Editing a minibinder against deoxyuridine 5'-triphosphate nucleotidohydrolase

The target is deoxyuridine 5'-triphosphate nucleotidohydrolase from Methanocaldococcus jannaschii.

Target sequence: IIGANTSKNFFDNLEEEQIQQCGIDLRVWKIFKIEGEGVIDFSNEKRKLPNYIEIFNSEKDEHIKLDRGVYIVKVADYIKIPENVAGFAYPRSSLLRMGATLYSAVHDPGYEGRPEYLMQVFNPITIYKYARIAQIVFVECRDVKGVYEGIYKGR

Starting binder sequence: SELSIEEEDALFDKMMHQGLEEFFELLKNSPNPGKYTPEMRAQVEEMLREIAKENGPDAELADMFMDQFMMPVAAFYAAVAAKQ

A model of the two together, with the target as the first chain:
């Protein structure tokens, strides 16, 4: 695992509190609610996406109370991942203790942007603007083609 | 438990970091690292139990760690599948 003193350089606007020993805490920016029915089929002929409705924005809202449900969270942190690094994100233990979680895919080498995560809320939670809800950690990848081969660190 | 919120976060993070390092070590020694076989699942479950035993979290934190660690595992295998 790449230490936070190095991985902080993959970001351009971190607050000191976000920099932990082995990872970087991520801040909420926008929250969306999924509305409408999605349809999925074999051929994509009947495929229909639901709507994403922005219900919270840290730039204009102080906090939001989320009831049980499923949401999309976009983080405020802009990440530029080196070509030889992959990122793995997970919710902070505090979020888990409050009855919510996040689902994340691998952040590929060369990824640049602000990640979005599916958030599942089992118990009502109040989230303030720019709350630290997740941590991302980084590992070295040697061959981008084989993500498992890129986890060579310590060989 | 008697841990402060910050101490609990740090212990949780430590176990997650250790888990990621050990999971990738399991993958390097696997004859078929691109597939989540029953054998790999058993190895991951044993790995998680040993990490929790070694670090001594309370039962709730141990459960949170073991449940949450399956997300990086799933993300890894999804990423492998997307590249095929």
């Amino acid at each position: 695992i790449i230490g936070a003193n190095t991985s902080k350089n993959f970001f351009d606007n971190l607050e000191e509190e976000q920099i932990q020993q082995c990872g970087i805490d991520l801040r909420v920016w926008k929250i969306f609610k999924i509305e409408g029915e999605g349809v999925i089929d074999f051929s994509n002929e009947k495929r229909k996406l639901p709507n994403y409705i922005e219900i919270f924005n840290s730039e204009k809202d102080e906090h939001i109370k989320l009831d049980r449900g499923v949401y999309i969270v976009k983080v405020a942190d802009y990440i530029k991942i080196p070509e030889n690094v992959a990122g793995f994100a997970y919710p902070r233990s505090s979020l888990l203790r409050m009855g919510a979680t996040l689902y994340s895919a691998v952040h590929d080498p060369g990824y640049e942007g602000r990640p979005e995560y599916l958030m599942q809320v089992f118990n009502p939670i109040t989230i303030y603007k720019y709350a630290r809800i997740a941590q991302i950690v980084f590992v070295e990848c040697r061959d981008v083609k084989g993500v498992y081969e890129g986890i060579y660190k310590g060989r | 438990s008697e841990l402060s919120i910050e101490e609990e976060d740090a212990l949780f993070d430590k176990m997650m970091h250790q888990g990621l390092e050990e999971f990738f070590e399991l993958l390097k020694n696997s004859p078929n690292p691109g597939k989540y076989t029953p054998e790999m699942r058993a190895q991951v479950e044993e790995m998680l139990r040993e990490i929790a035993k070694e670090n001594g979290p309370d039962a709730e934190l141990a459960d949170m760690f073991m449940d949450q660690f399956m997300m990086p595992v799933a993300a890894f295998y999804a990423a492998v599948a997307a590249k095929q």

All structures and outcomes described here are computed predictions that have not been checked by measurement.

1. Q: What does D9H, in the binder's first helix, do to the starting design? A: The ranking hardly moves, so the start remains the running best. Binder D9 forms a salt bridge with target R92 and hydrogen bonds with target S93 and S94. Histidine gives up the negative charge that suits this site, but it cannot be placed reliably, leaving the lack of a penalty unexplained.

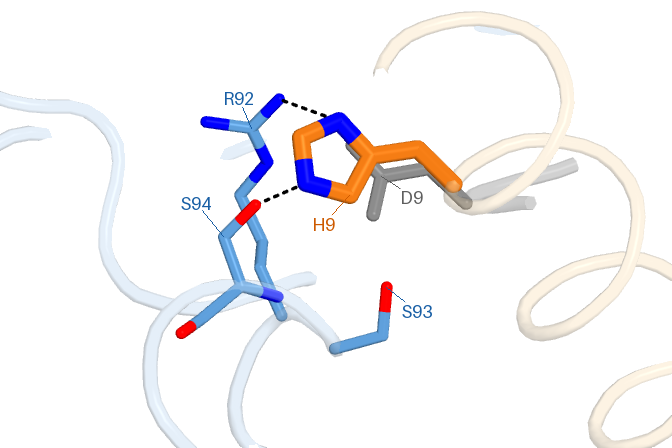
D9H is shown with the old side chain in gray, the new one in orange, and target R92, S93 and S94 in blue. The close-ups each come from a single predicted structure, whose polar contacts are dashed; the discussion ignores those that don't recur across predictions.

2. Q: How does M71Q, in the binder's third helix, fare? A: It is predicted to be harmless but brings no gain, and is not kept. Methionine rests against target Y103 and S104. Glutamine still touches Y103, and its amide hydrogen bonds to the target backbone at L102 and S104, while binder Q68 gains contact with target Y90. The new bonds may only repay the cost of taking an amide out of water.

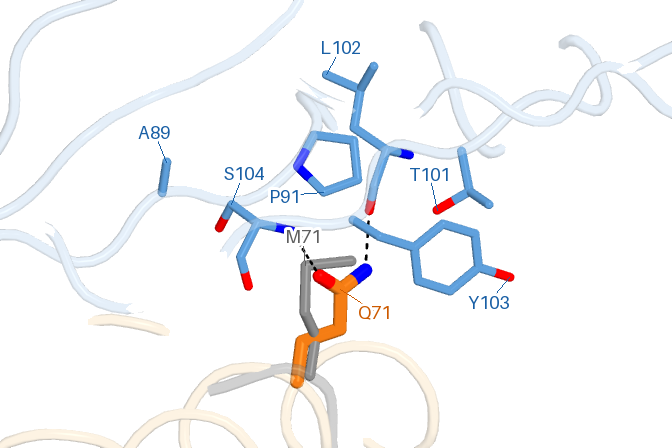
M71Q is shown with target L102, Y103, S104 and their neighbors.

3. Q: What follows from H17L in the first helix? A: Predicted affinity is about the same, and the running best stands. Binder H17 lies against target I1, C22 and V137 and hydrogen bonds to target Y90 and Q135. A leucine side chain cannot make those bonds, and its modelled position is too uncertain to show what might compensate.

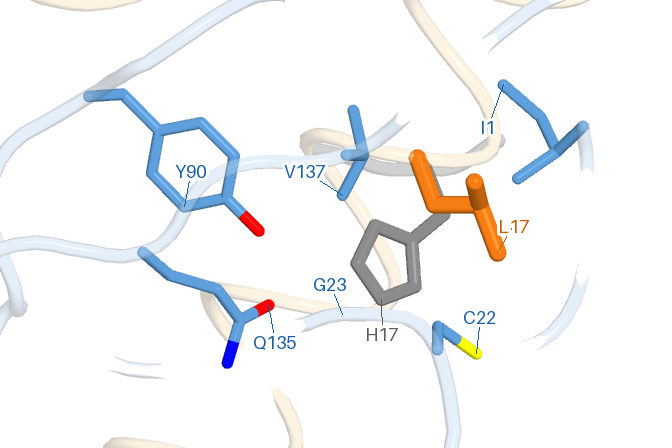
H17L is shown among target I1, C22, Y90, Q135 and V137.

4. Q: How does the design respond to an aromatic ring, with M71Y? A: It ranks level with the running best, so methionine stays. Tyrosine could in principle cover target Y103 and S104 as methionine does, but it has no dependable placement here. Neither an amide nor a ring shows an advantage at this position.

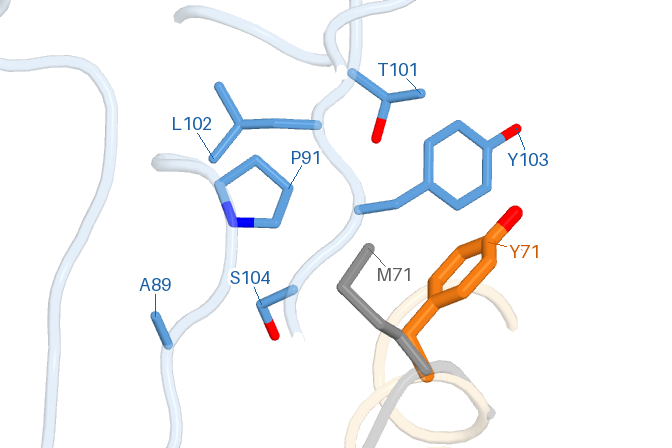
M71Y is shown near target P91, T101, Y103 and S104.

5. Q: What is the effect of the branched side chain introduced by H17I? A: The modelled interface neither improves nor deteriorates, and the edit is set aside. Isoleucine preserves the contacts with target I1, C22 and V137 but loses the hydrogen bonds to Y90 and Q135. Other contacts appear, including a salt bridge from binder K83 to target D108. Together with H17L, this suggests that filling the space matters more here than hydrogen bonding.

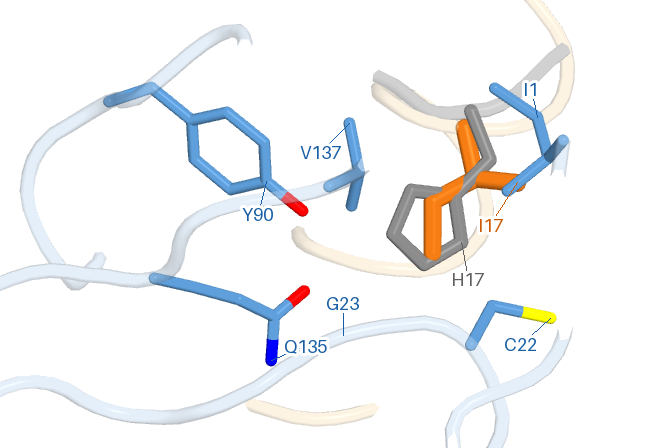
H17I is shown with target I1, C22, Y90, Q135 and V137.

6. Q: What happens with A79W, near the end of the third helix? A: The design ranks higher and becomes the running best. Alanine touches only target V106, whereas tryptophan also reaches target V147 and donates a hydrogen bond to target D108. Binder K83 pairs with D108 as well, while binder F76 loses contact with target Y148. The gain plausibly comes from reaching both nonpolar and polar partners on loops too distant for alanine.

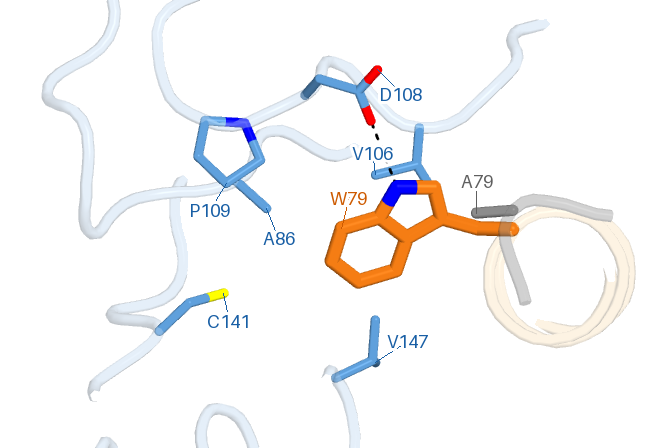
A79W is shown with target V106, D108, V147 and nearby residues.

7. Q: With W79 in place, how does P72L in the third helix compare? A: Predicted affinity rises, and the edit is carried forward. Proline only grazes target F88, while leucine settles against both F88 and target S104. Binder E21 also gains a hydrogen bond to the backbone of target I1. Better nonpolar packing may be responsible, but so may a more regular helix, since proline lacks the backbone NH that helices use for hydrogen bonding.

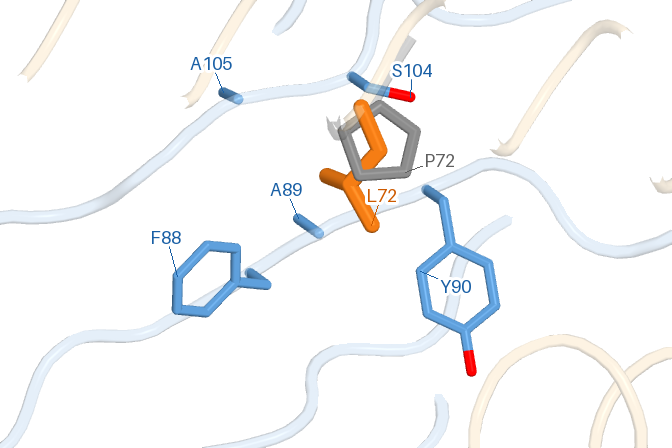
P72L is shown beside target F88, Y90, S104 and A105.

8. Q: What comes of N32E+E60M, in a binder loop and the third helix respectively? A: The pair is predicted to be neutral and is not adopted. Neither residue at binder position 32 has a lasting contact with the target. Binder M60 still leans on target R97 but loses glutamate's salt bridge to it. That bridge may be dispensable because the binder has other acidic residues near R97.

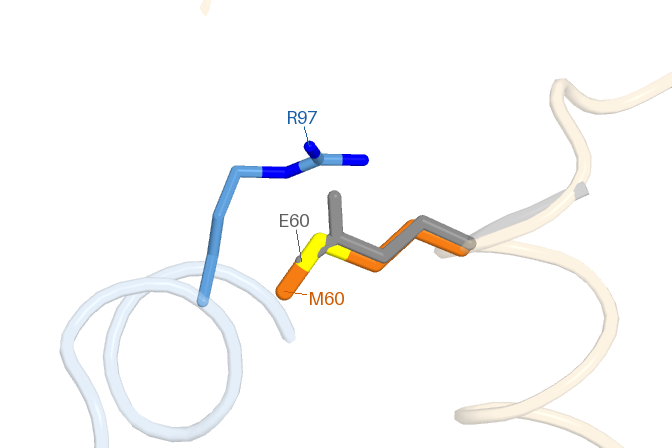
E60M is shown next to target R97.

9. Q: How does removing a first-helix charge with D13N affect the ranking? A: It stays about the same, and D13 is retained. Binder D13 hydrogen bonds to target Q135 but sits near the similarly negative target D25. Asparagine keeps the bond without that repulsion. Losses elsewhere, including the hydrogen bonds from binder D9 and E21 to the target backbone, may cancel any benefit.

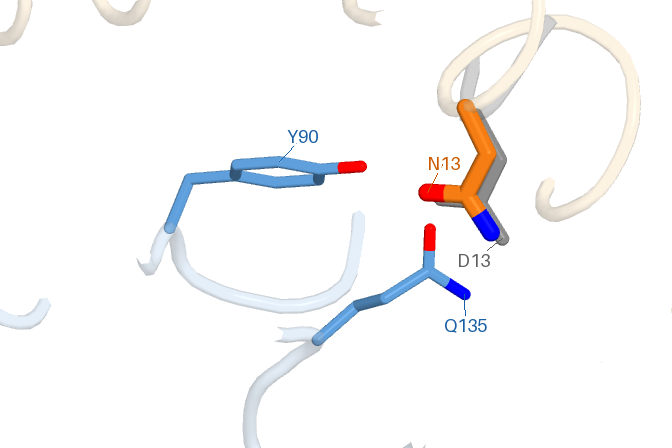
D13N is shown with target Y90 and Q135.

10. Q: What does E21I+W79D, spanning the first and third helices, do? A: Predicted affinity holds steady, and the running best is unchanged. Binder I21 still touches target I1 but cannot bond to its backbone. Binder D79 keeps contact with target V106, loses target A86, and trades the hydrogen bond to target D108 for one to Y148, while bringing a negative charge close to D108. The new bond or the I21 edit may offset these costs, but the pair cannot separate them.

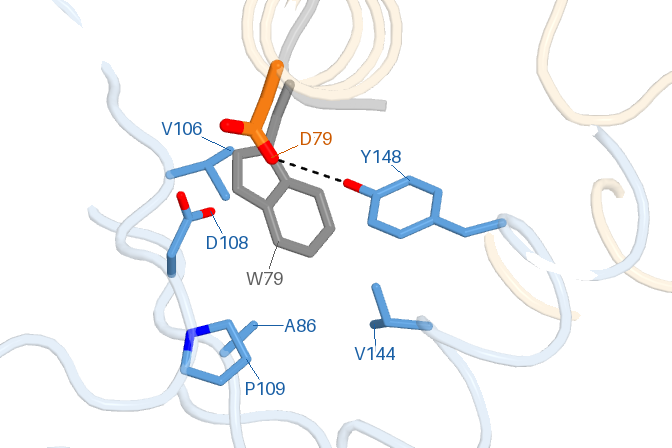
W79D is shown among target A86, V106, D108 and Y148.

11. Q: How does D9E+M66K, also in the first and third helices, fare? A: This design is expected to be a much weaker binder and is dropped. Neither new side chain can be located with confidence. The longer glutamate might disturb the bonds that D9 makes to target R92, S93 and S94. Binder M66 has no consistent target contact, so lysine there might instead upset the binder's own fold. This design alone cannot distinguish the two.

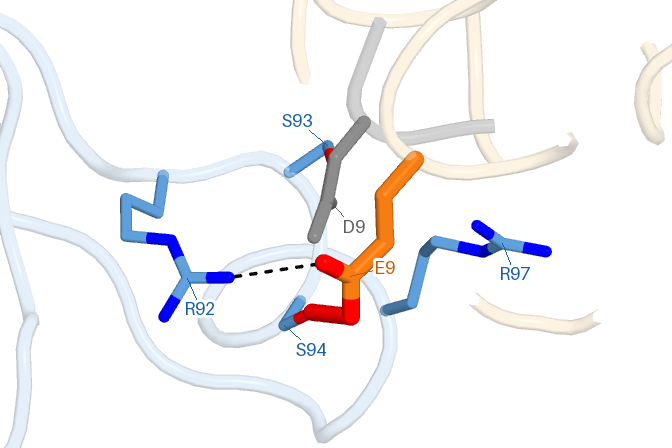
D9E is shown with target R92, S93, S94 and R97.

12. Q: What about D9E+E21V, both in the first helix? A: The design ranks alongside the running best and does not replace it. Binder E9 keeps the salt bridge to target R92 and a hydrogen bond to S94, though not to S93. Binder V21 stays against target I1 without the backbone bond. Since glutamate is tolerated here, the previous large drop probably reflects M66K or its combination with D9E.

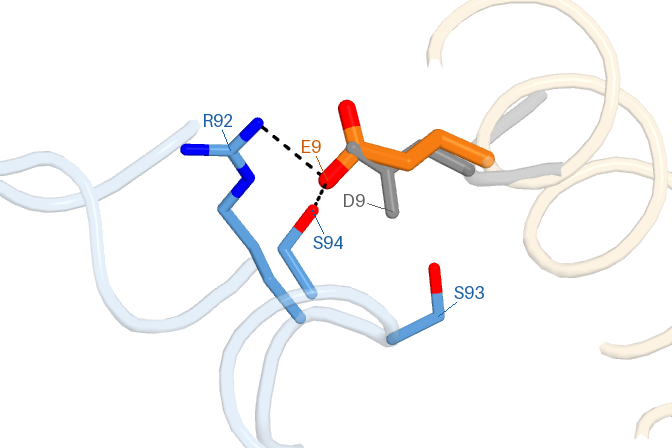
D9E is shown beside target R92, S93 and S94.

13. Q: What results from L27F+K83L, late in the first and third helices? A: The modelled interface improves slightly, making this the running best. Neither leucine nor phenylalanine at binder position 27 holds a contact with the target. Binder L83 gives up lysine's salt bridge to target D108 and its contact with V144, and merely brushes K145. Binder W79 gains target P109, while binder L72 loses target F88 and S104. These contacts do not readily explain the small gain.

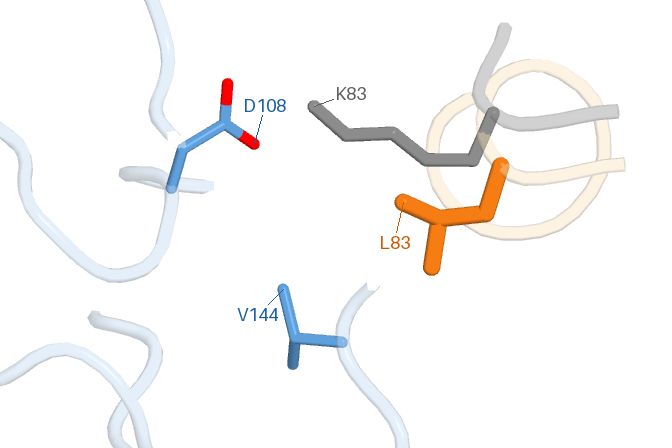
K83L is shown with target D108 and V144.

14. Q: What happens when L83K restores lysine while F27 stays? A: Predicted affinity barely changes, so the running best keeps L83. The salt bridge to target D108 returns, while binder W79 loses contact with target A86 and P109. The bridge seems to bring little net benefit, as is common near a helix end exposed to water. This hints that F27 contributes to the previous gain, though that gain is too slight to assign firmly.

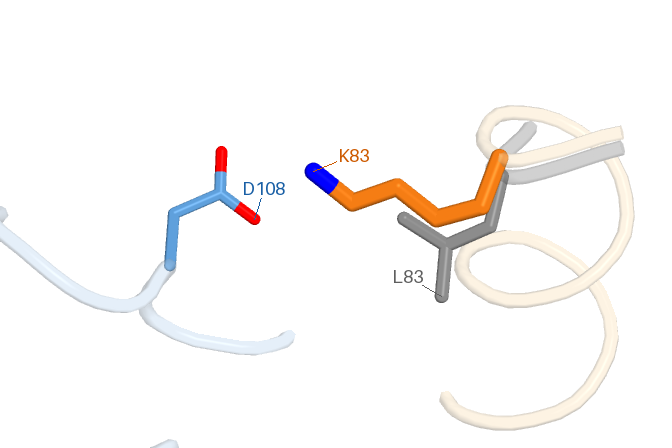
L83K is shown next to target D108.

The best design overall carries L27F+P72L+A79W+K83L. It ranks far higher than the start, and its interface is predicted with moderate confidence.

Final binder sequence: SELSIEEEDALFDKMMHQGLEEFFELFKNSPNPGKYTPEMRAQVEEMLREIAKENGPDAELADMFMDQFMMLVAAFYAWVAALQ

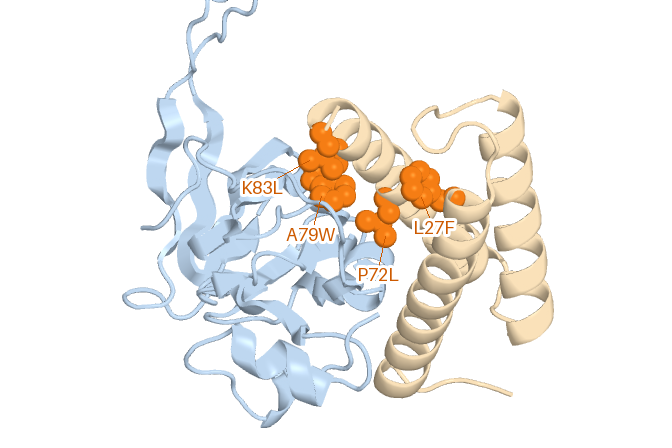
The final complex is shown with the target in pale blue, the binder in pale orange, and the side chains that differ from the start as orange spheres.

The predictions favor a largely nonpolar face built from the binder's first and third helices. Binder F12, M16 and M64 cover the target patch around Y90 and L96, binder F24 and F76 meet target F88, and binder H17, L20 and E21 surround target I1. Acidic residues complement the target's arginines, with binder D9 at R92 and binder E8, D58 and E60 at R97. Many of these positions are never edited, so their importance is inferred from contacts alone.

The clearest preferences are for leucine over proline at binder position 72 and for tryptophan over alanine at 79, where it reaches target V106 and D108, although aspartate at 79 is tolerated alongside E21I. Binder positions 17 and 21 accept branched nonpolar side chains, and adding hydrogen bonds at 71 or a salt bridge at 83 earns no predicted gain. The change to avoid is D9E+M66K, with the charge at binder position 66 the likelier cause of harm.